The target was a bacterial esterase.

Target sequence: MNELHDASKSVAEARSLPPFVLLHGGRHGGWCWRRVAQRLRAAGHEVYTPTLTGSGERAHLLGPDVGLDTHIRDLVSVFEYEDITDAILVAHSYGGMVASGAMAEIWPRVRHLVYLDGLLPRTGESVLDMIGPVRSAGMTAIAARDGEGWYIPPADASYYGVGDPDDTAWMNRRLTAQPLKTYQDEVGSTERAWNHATTFIQCTSSSLEQHVLDRARQRSVAAPQQFEYRLLGATHDAMVTAAPAVTELLLEVCRRSQP

Starting binder sequence: GYDFGVNFDELSPADRAAYQAFMQKLEDLENGRNLDETYEFMNQQFGYQGPSDAVNDEVVEEMLEYLVLLVKDFLEQSAARRARQ

Structure prediction before any mutation:
Amino acid sequence: MNELHDASKSVAEARSLPPFVLLHGGRHGGWCWRRVAQRLRAAGHEVYTPTLTGSGERAHLLGPDVGLDTHIRDLVSVFEYEDITDAILVAHSYGGMVASGAMAEIWPRVRHLVYLDGLLPRTGESVLDMIGPVRSAGMTAIAARDGEGWYIPPADASYYGVGDPDDTAWMNRRLTAQPLKTYQDEVGSTERAWNHATTFIQCTSSSLEQHVLDRARQRSVAAPQQFEYRLLGATHDAMVTAAPAVTELLLEVCRRSQP
Amino acid sequence: GYDFGVNFDELSPADRAAYQAFMQKLEDLENGRNLDETYEFMNQQFGYQGPSDAVNDEVVEEMLEYLVLLVKDFLEQSAARRARQ
């Protein structure tokens, strides 16, 4: 038996670890992943922390026509222009909408999909559907009163469960507005995301809508070899408040996802 | 006081319950009751932050205006959901 292909395979496997793509949620930016990204890079991974159009350091691009498709295109383009393959794609909160829609195009480049306290849509749903009627009405009212009818102003960091004074000051200088259109637009096909190898992480001190949590739990029961449900004792912004725990969980997911 | 012209029979049971809770909060604000509870509700649900940390008359007036807009938007979204079904 010729062992040359086995040796070649081992050398190829020793060359690189899969990259992480860390996608922020509403009103945030790539900056929110700083602590997690540092830790993943120290573990030897290439890490991308893209900032969606109109968010974070790209706030100068904010406009009423920035929609969900804009953000899906942002993510698809990052994968394409950076030649990203075999990635662990991590989507926080609203980022779950973007990742779920983008998977229609990028699924061959994604080894494993992670929802970190993220929205888990079905085809045709919007953020407003996912956050429930009370929050939906509230976000629309904020946009009407304080956002010129088209954007949701930044919230204080405390809204996301961040309590440390240094962290709240740091975040409050970086949180930015969200185009309302991104929350109103309906996502396209989510079939590729729905049927992909997935870990869903519930942050237990968060107020994600029960129907989203129930959907994820039901999926984990229906497809346990494909869809994992995990709990994390953390607030919504766990990538800030619990970065070591988030990092360790992501590294565990990566190890289990090896082909 | 407030009349939004709603047809209760057309609302789902969940939307009726939410609507009634909003109307109770409006009544509470008008009568100076449960101000901290209403502030906390708006903060936790929507990230509302008033012009000051104390729930003074200015904050109450802002919360009233905000809740009126919220109820209008809620009823519009309720109608849109029904039209999609």

Nothing here was measured; every structure and outcome was a prediction.

## Step 1: Q45Y+Q77Y

The first changes, Q45Y+Q77Y, were predicted to weaken binding greatly. In the binder's second helix, Gln45 had rested against target Val134 and made backbone hydrogen bonds with target Arg135 and Tyr159. In its third helix, Gln77 had hydrogen-bonded to target Ser136. With both tyrosines present, the binder could not be placed reliably, so neither could be singled out. The starting design remained the running best.

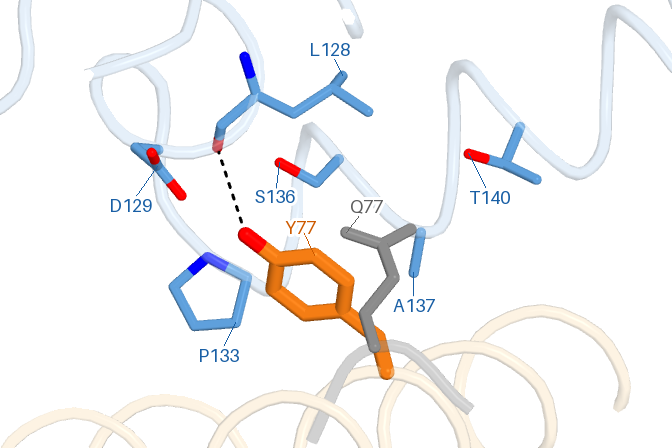
Binder change Q77Y, with the old side chain in gray, the new one in orange, and target residues including Ser136, Ala137 and Thr140 in blue. Here and below, any dashes link polar atoms that lie close in one sampled model; the description keeps to bonds found in a majority of the models.

## Step 2: L70I+D73T

With L70I+D73T, the binder was predicted to bind far more tightly. In the third helix, Ile70 kept leucine's contacts with target Ala137 and Gly138 and added Ala141, while Thr73 kept aspartate's contact with target Thr140 and added Ala137. Binder Ala18 also reached target Pro133, and binder Gln77 hydrogen-bonded to the backbone of target Ala137. Uncharged, beta-branched side chains may have fitted this stretch of small target residues better. Both changes were carried forward, their separate contributions unknown.

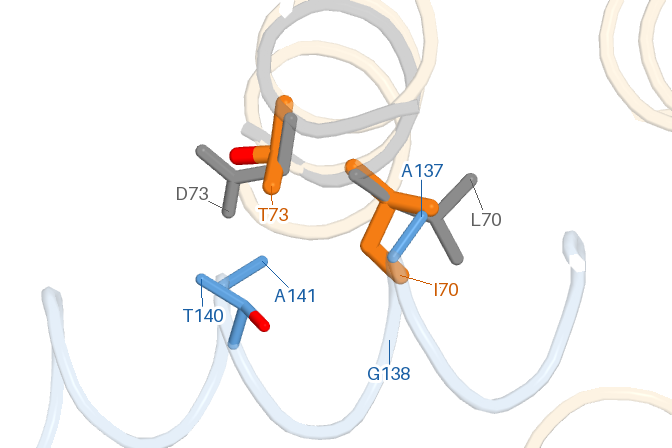
Binder changes L70I+D73T beside target Ala137, Gly138, Thr140 and Ala141.

## Step 3: E62K+Q77N

E62K+Q77N was computed to be unfavorable. In the third helix, Glu62 had formed a salt bridge with target Arg145, whereas lysine, positive like arginine, found no lasting partner. Binder Gln77 had hydrogen-bonded to target Ser136, Ala137 and Thr140, but asparagine, one carbon shorter, only grazed the first two. Either loss could have mattered, and neither change was kept.

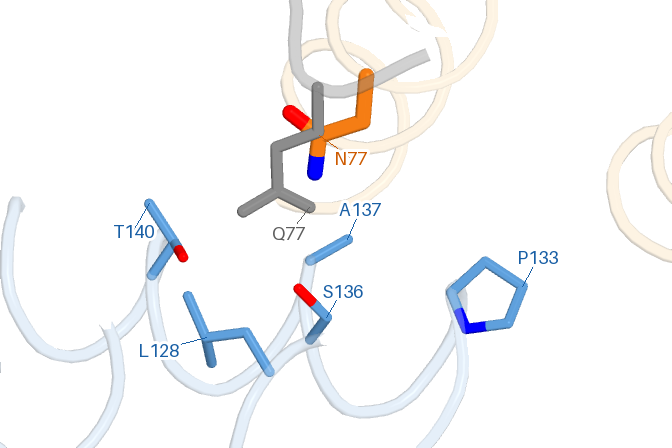
Binder change Q77N near target Ser136, Ala137 and Thr140.

## Step 4: F22Y+Y66D

F22Y+Y66D left the design less likely to bind, by the model. In the first helix, Tyr22 met target Val134 as phenylalanine had. In the third, Asp66 gained a salt bridge with target Arg145 but gave up tyrosine's contact with target Ile142. Extra polarity near these nonpolar residues may have cost more than the charge pair returned. The running best stood.

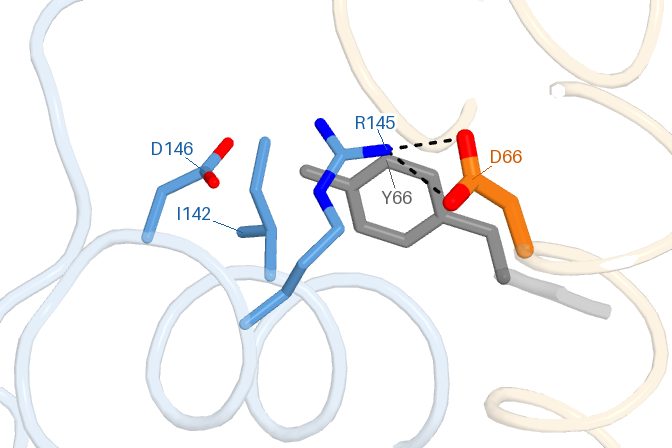
Binder change Y66D with target Ile142, Arg145 and Asp146.

## Step 5: Q45I+R84Y

Predicted binding was essentially unchanged by Q45I+R84Y. Binder Ile45 leaned on target Arg135 instead of Val134 and retained the backbone hydrogen bond to Tyr159, though not the one to Arg135. At the end of the third helix, Tyr84 lost arginine's salt bridge with target Asp129, which suggested that this bridge was dispensable. The pair was not adopted.

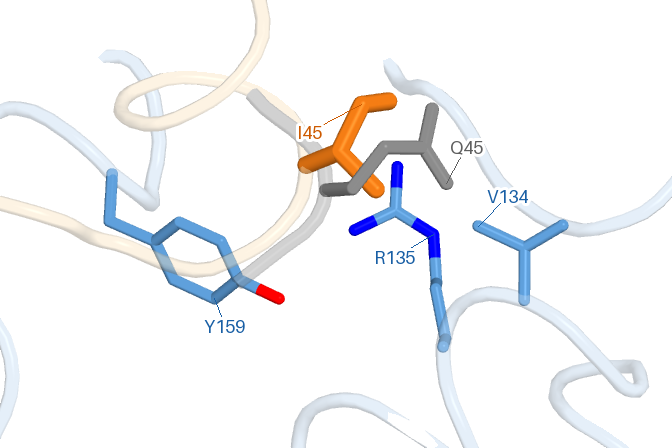
Binder change Q45I beside target Val134, Arg135 and Tyr159.

## Step 6: E65D+F74V

Next came E65D+F74V, which was computed to be roughly neutral. Both positions lay in the third helix. Glu65 had no stable contact in the running best, and aspartate merely brushed target Arg145. Binder Phe74 had touched target Pro133, while valine touched Ala137, perhaps trading one nonpolar contact for another. Neither change was retained.

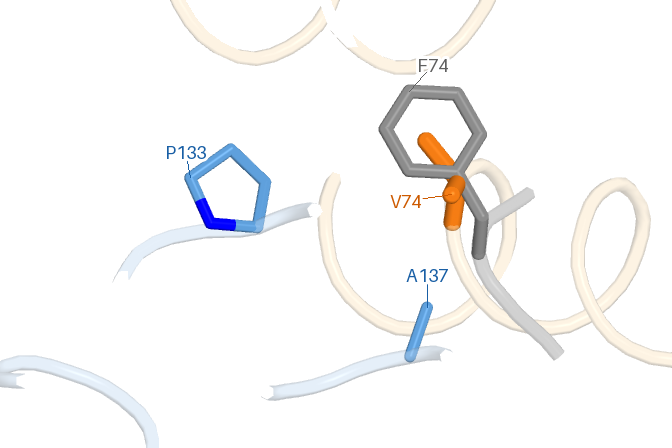
Binder change F74V with target Pro133 and Ala137.

## Step 7: N43W+E62Y

N43W+E62Y was predicted to diminish binding. In the second helix, Asn43 had scarcely reached target Tyr159, whereas tryptophan lay against both Ser158 and Tyr159. Binder Tyr62 still touched target Arg145 but could not form glutamate's salt bridge. Together with step 3, this suggested that the negative charge was useful, although it was never removed alone. The pair was dropped.

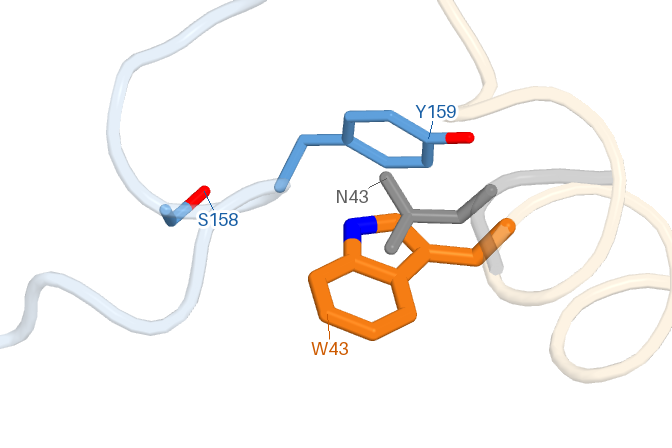
Binder change N43W next to target Ser158 and Tyr159.

## Step 8: F46Y+E65W

The design with F46Y+E65W was about as likely to bind as the running best, by the model. In the second helix, Tyr46 preserved the ring's contacts with target Val134, Arg135 and Gly138, reached Ile142, and hydrogen-bonded to the Val134 backbone. Binder Trp65 settled against target Arg145. These additional contacts brought no clear benefit, and the running best stayed in place.

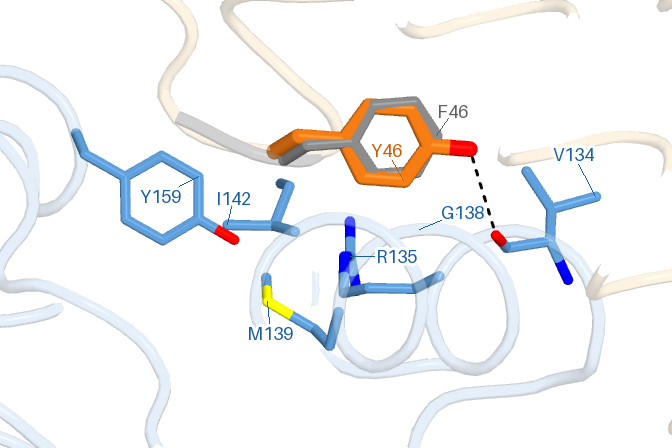
Binder change F46Y among target Val134, Arg135, Gly138 and Ile142.

## Step 9: N43F+Y66L

N43F+Y66L was predicted to strengthen binding. Binder Phe43 lay against target Ser158 and Tyr159, where asparagine had made only a glancing contact with Tyr159. Binder Leu66 stayed against target Arg145 but lacked tyrosine's contact with Ile142. A ring beside the target's tyrosine may have buried more surface, and leucine generally favors helices, so either change could have helped. This design became the running best.

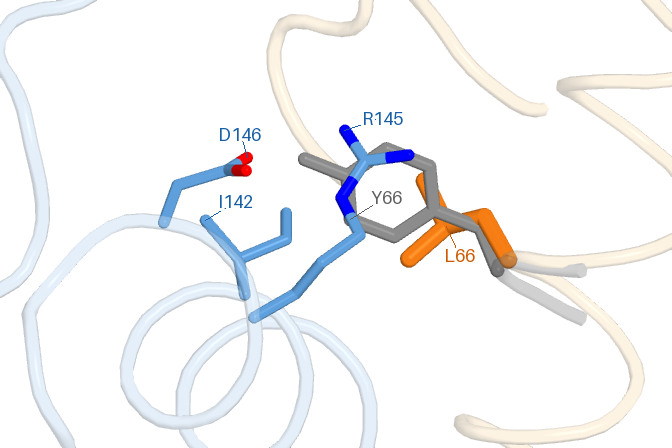
Binder change Y66L with target Ile142, Arg145 and Asp146.

## Step 10: F46E+F74M

With F46E+F74M, the binder was predicted to bind more weakly. Its Phe46 had spanned target Val134, Arg135, Gly138 and Ile142, and glutamate exchanged all of that for a hydrogen bond to Tyr159. Binder Gln44 and Gln45 lost their backbone hydrogen bonds to target Arg135, and binder Met74 touched target Ala137 instead of Pro133. A charge probably suited the ring's largely nonpolar site poorly. Both changes were discarded.

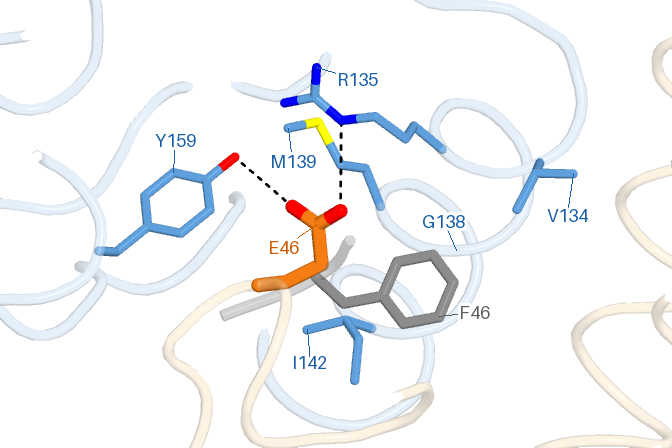
Binder change F46E near target Val134, Arg135, Ile142 and Tyr159.

## Step 11: F46T+G47A

F46T+G47A made little difference to predicted binding. Binder Thr46 held on to target Gly138 and Ile142 but not Val134 or Arg135. In the adjoining loop, Ala47 met target Ala155 and Tyr159, where glycine had made hardly any contact. Binder Leu66 also reached target Ala141 and Ile142. These gains may have offset the missing ring, but the pair was not carried forward.

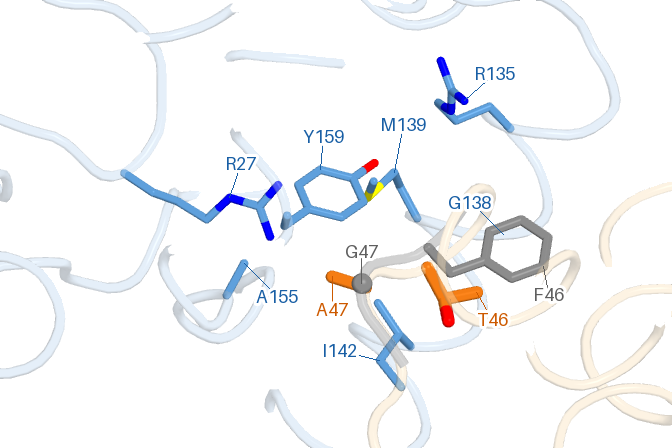
Binder changes F46T+G47A with target Gly138, Ile142, Ala155 and Tyr159.

## Step 12: F46G+T73K

The combination F46G+T73K was computed to be unfavorable. Without a side chain, binder Gly46 only skimmed target Gly138 and Ile142, and its neighbor Gln45 lost its backbone hydrogen bonds to the target. Binder Lys73 kept threonine's contacts with target Ala137 and Thr140 and added Ala141. Lost packing and glycine's flexibility therefore seemed the likelier explanation. The running best was retained.

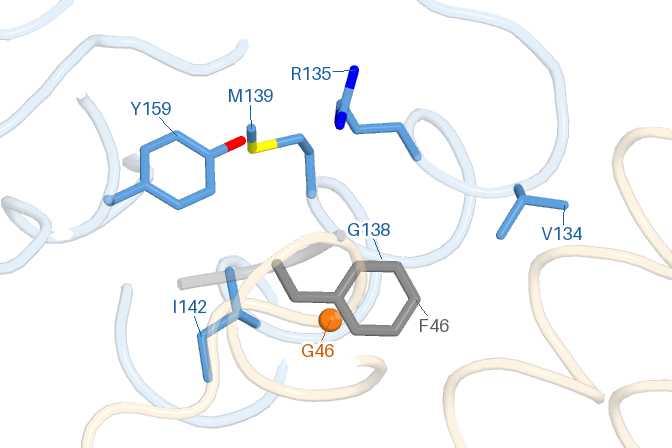
Binder change F46G among target Val134, Arg135, Gly138 and Ile142.

## Step 13: F22R+F43M

F22R+F43M made the design far less likely to bind, by the model. Binder Phe22 had covered target Val134, and binder Phe43 had met target Ser158 and Tyr159. No dependable arrangement of the new complex emerged, leaving no contacts to compare. Placing a charge beside the valine was one plausible cause, and the pair was set aside.

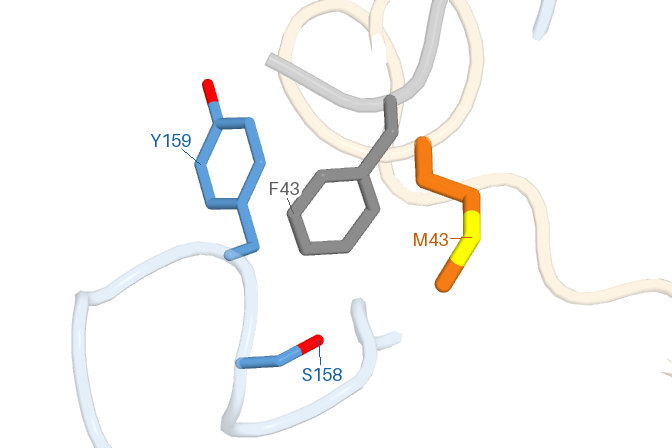
Binder change F43M beside target Ser158 and Tyr159.

## Step 14: F22L+F43T

At the same positions, F22L+F43T was computed to be about neutral. Binder Leu22 maintained the nonpolar contact with target Val134, while binder Thr43 lost target Ser158 and only just reached Tyr159. A ring at position 43 thus appeared unnecessary in this combination, a reason not to credit step 9 to phenylalanine alone. The running best did not change.

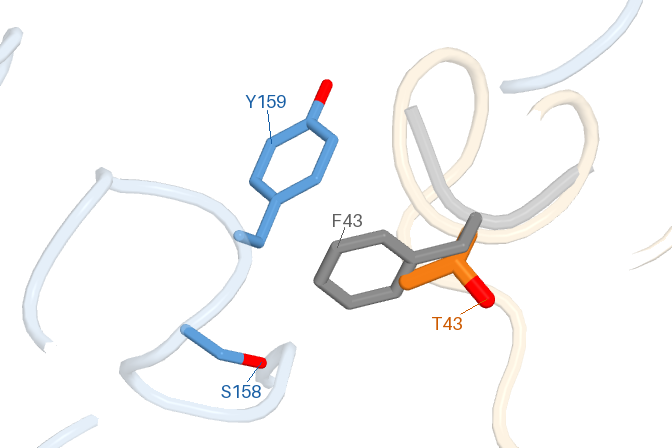
Binder change F43T beside target Ser158 and Tyr159.

## Step 15: D15L+I70H

D15L+I70H was predicted to weaken binding. In the first helix, Leu15 made fuller contact with target Pro133 than aspartate had. Binder His70 hydrogen-bonded to the backbone of target Val134 and Gly138 but lost isoleucine's contact with Ala141. Meanwhile, binder Phe46 lost target Val134 and Arg135 and picked up Met139. The polar histidine ring may have disturbed the neighboring packing, and neither change was kept.

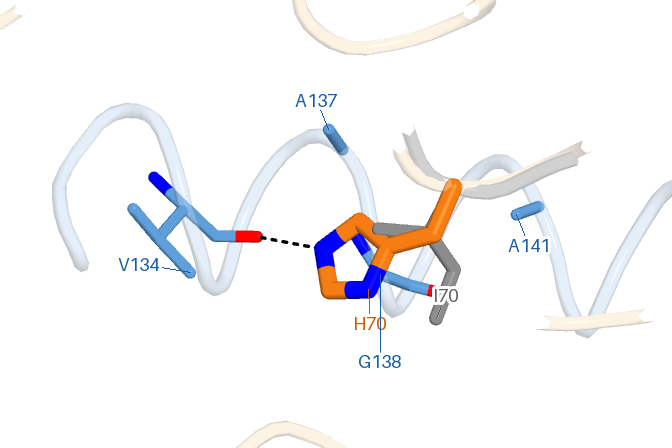
Binder change I70H with target Val134, Ala137, Gly138 and Ala141.

## Step 16: F46I+R81M

The binder carrying F46I+R81M was predicted to bind much more weakly. Its Ile46 lost all of phenylalanine's packing and merely brushed target Tyr159, while binder Phe43, Gln49 and Ile70 lost contact with target Tyr159, Asp156 and Ala141, respectively. In the third helix, Met81 gave up only arginine's faint contact with target Pro133. That pointed toward position 46, although branching alone could not explain it, since threonine had been tolerated alongside G47A. The pair was dropped.

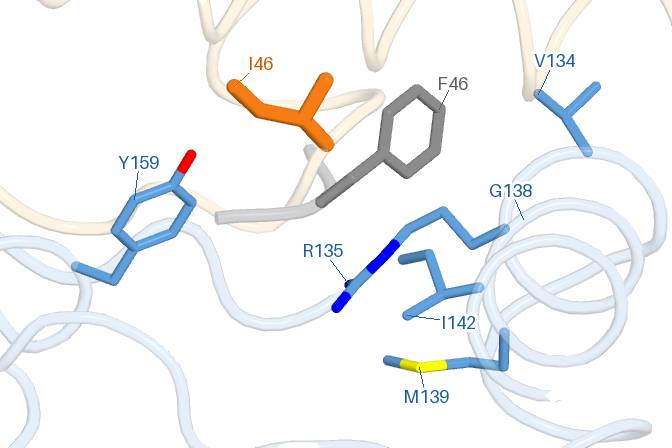
Binder change F46I near target Val134, Gly138, Ile142 and Tyr159.

## Step 17: F22L+I70V

Predicted binding held about steady with F22L+I70V. Binder Leu22 again met target Val134, and binder Val70 retained isoleucine's contacts with target Ala137, Gly138 and Ala141. Smaller nonpolar side chains apparently sufficed at both positions, but they did not displace the running best.

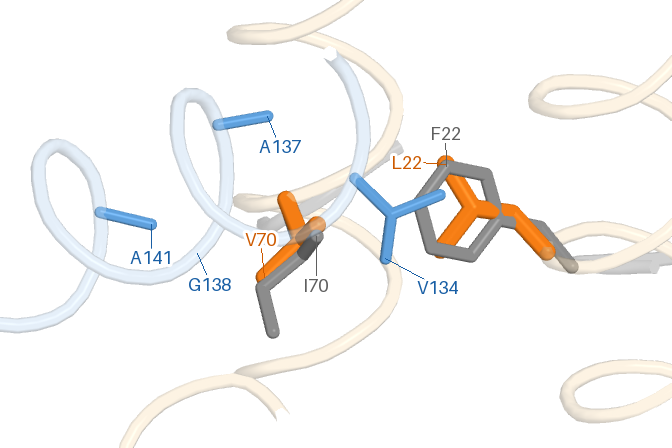
Binder changes F22L+I70V with target Val134, Ala137, Gly138 and Ala141.

## What the predictions favored

The best design overall came from step 9. It carried N43F+Y66L+L70I+D73T and was predicted, with a confidently modeled interface, to bind far more tightly than the start.

Final binder sequence: GYDFGVNFDELSPADRAAYQAFMQKLEDLENGRNLDETYEFMFQQFGYQGPSDAVNDEVVEEMLELLVLIVKTFLEQSAARRARQ

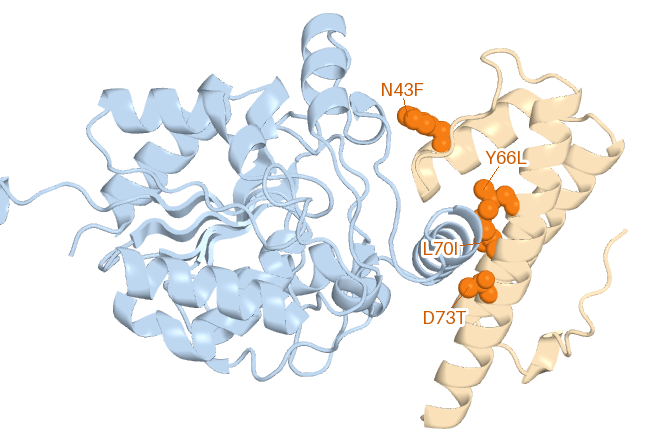
The whole final complex, with the target in pale blue, the binder in pale orange, and side chains that differ from the start as orange spheres.

Because the changes came in pairs, preferences at single positions remained inferences. The predictions favored close, mostly nonpolar packing along the target helix from Pro133 to Ile142. On the binder, that meant isoleucine or valine at 70, threonine at 73, phenylalanine or leucine at 22, and phenylalanine or tyrosine at 46, where threonine also served alongside Ala47. Binder Phe43 against target Tyr159 and binder Leu66 against target Arg145 were favored together, though the ring at 43 appeared replaceable.

Around that core, the favored design kept binder Glu62 paired with target Arg145, binder Gln77 reaching target Ser136 and Thr140, and backbone hydrogen bonds from binder Gln44 and Gln45. The predictions disfavored designs with a charge at binder position 22 or 46, glycine or isoleucine at 46, aspartate at 66, histidine at 70, or replacements for Glu62 or Gln77. Added bulk or hydrogen bonds gave no reliable gain, and what this target appeared to want most was a snug nonpolar fit with its flanking polar contacts intact.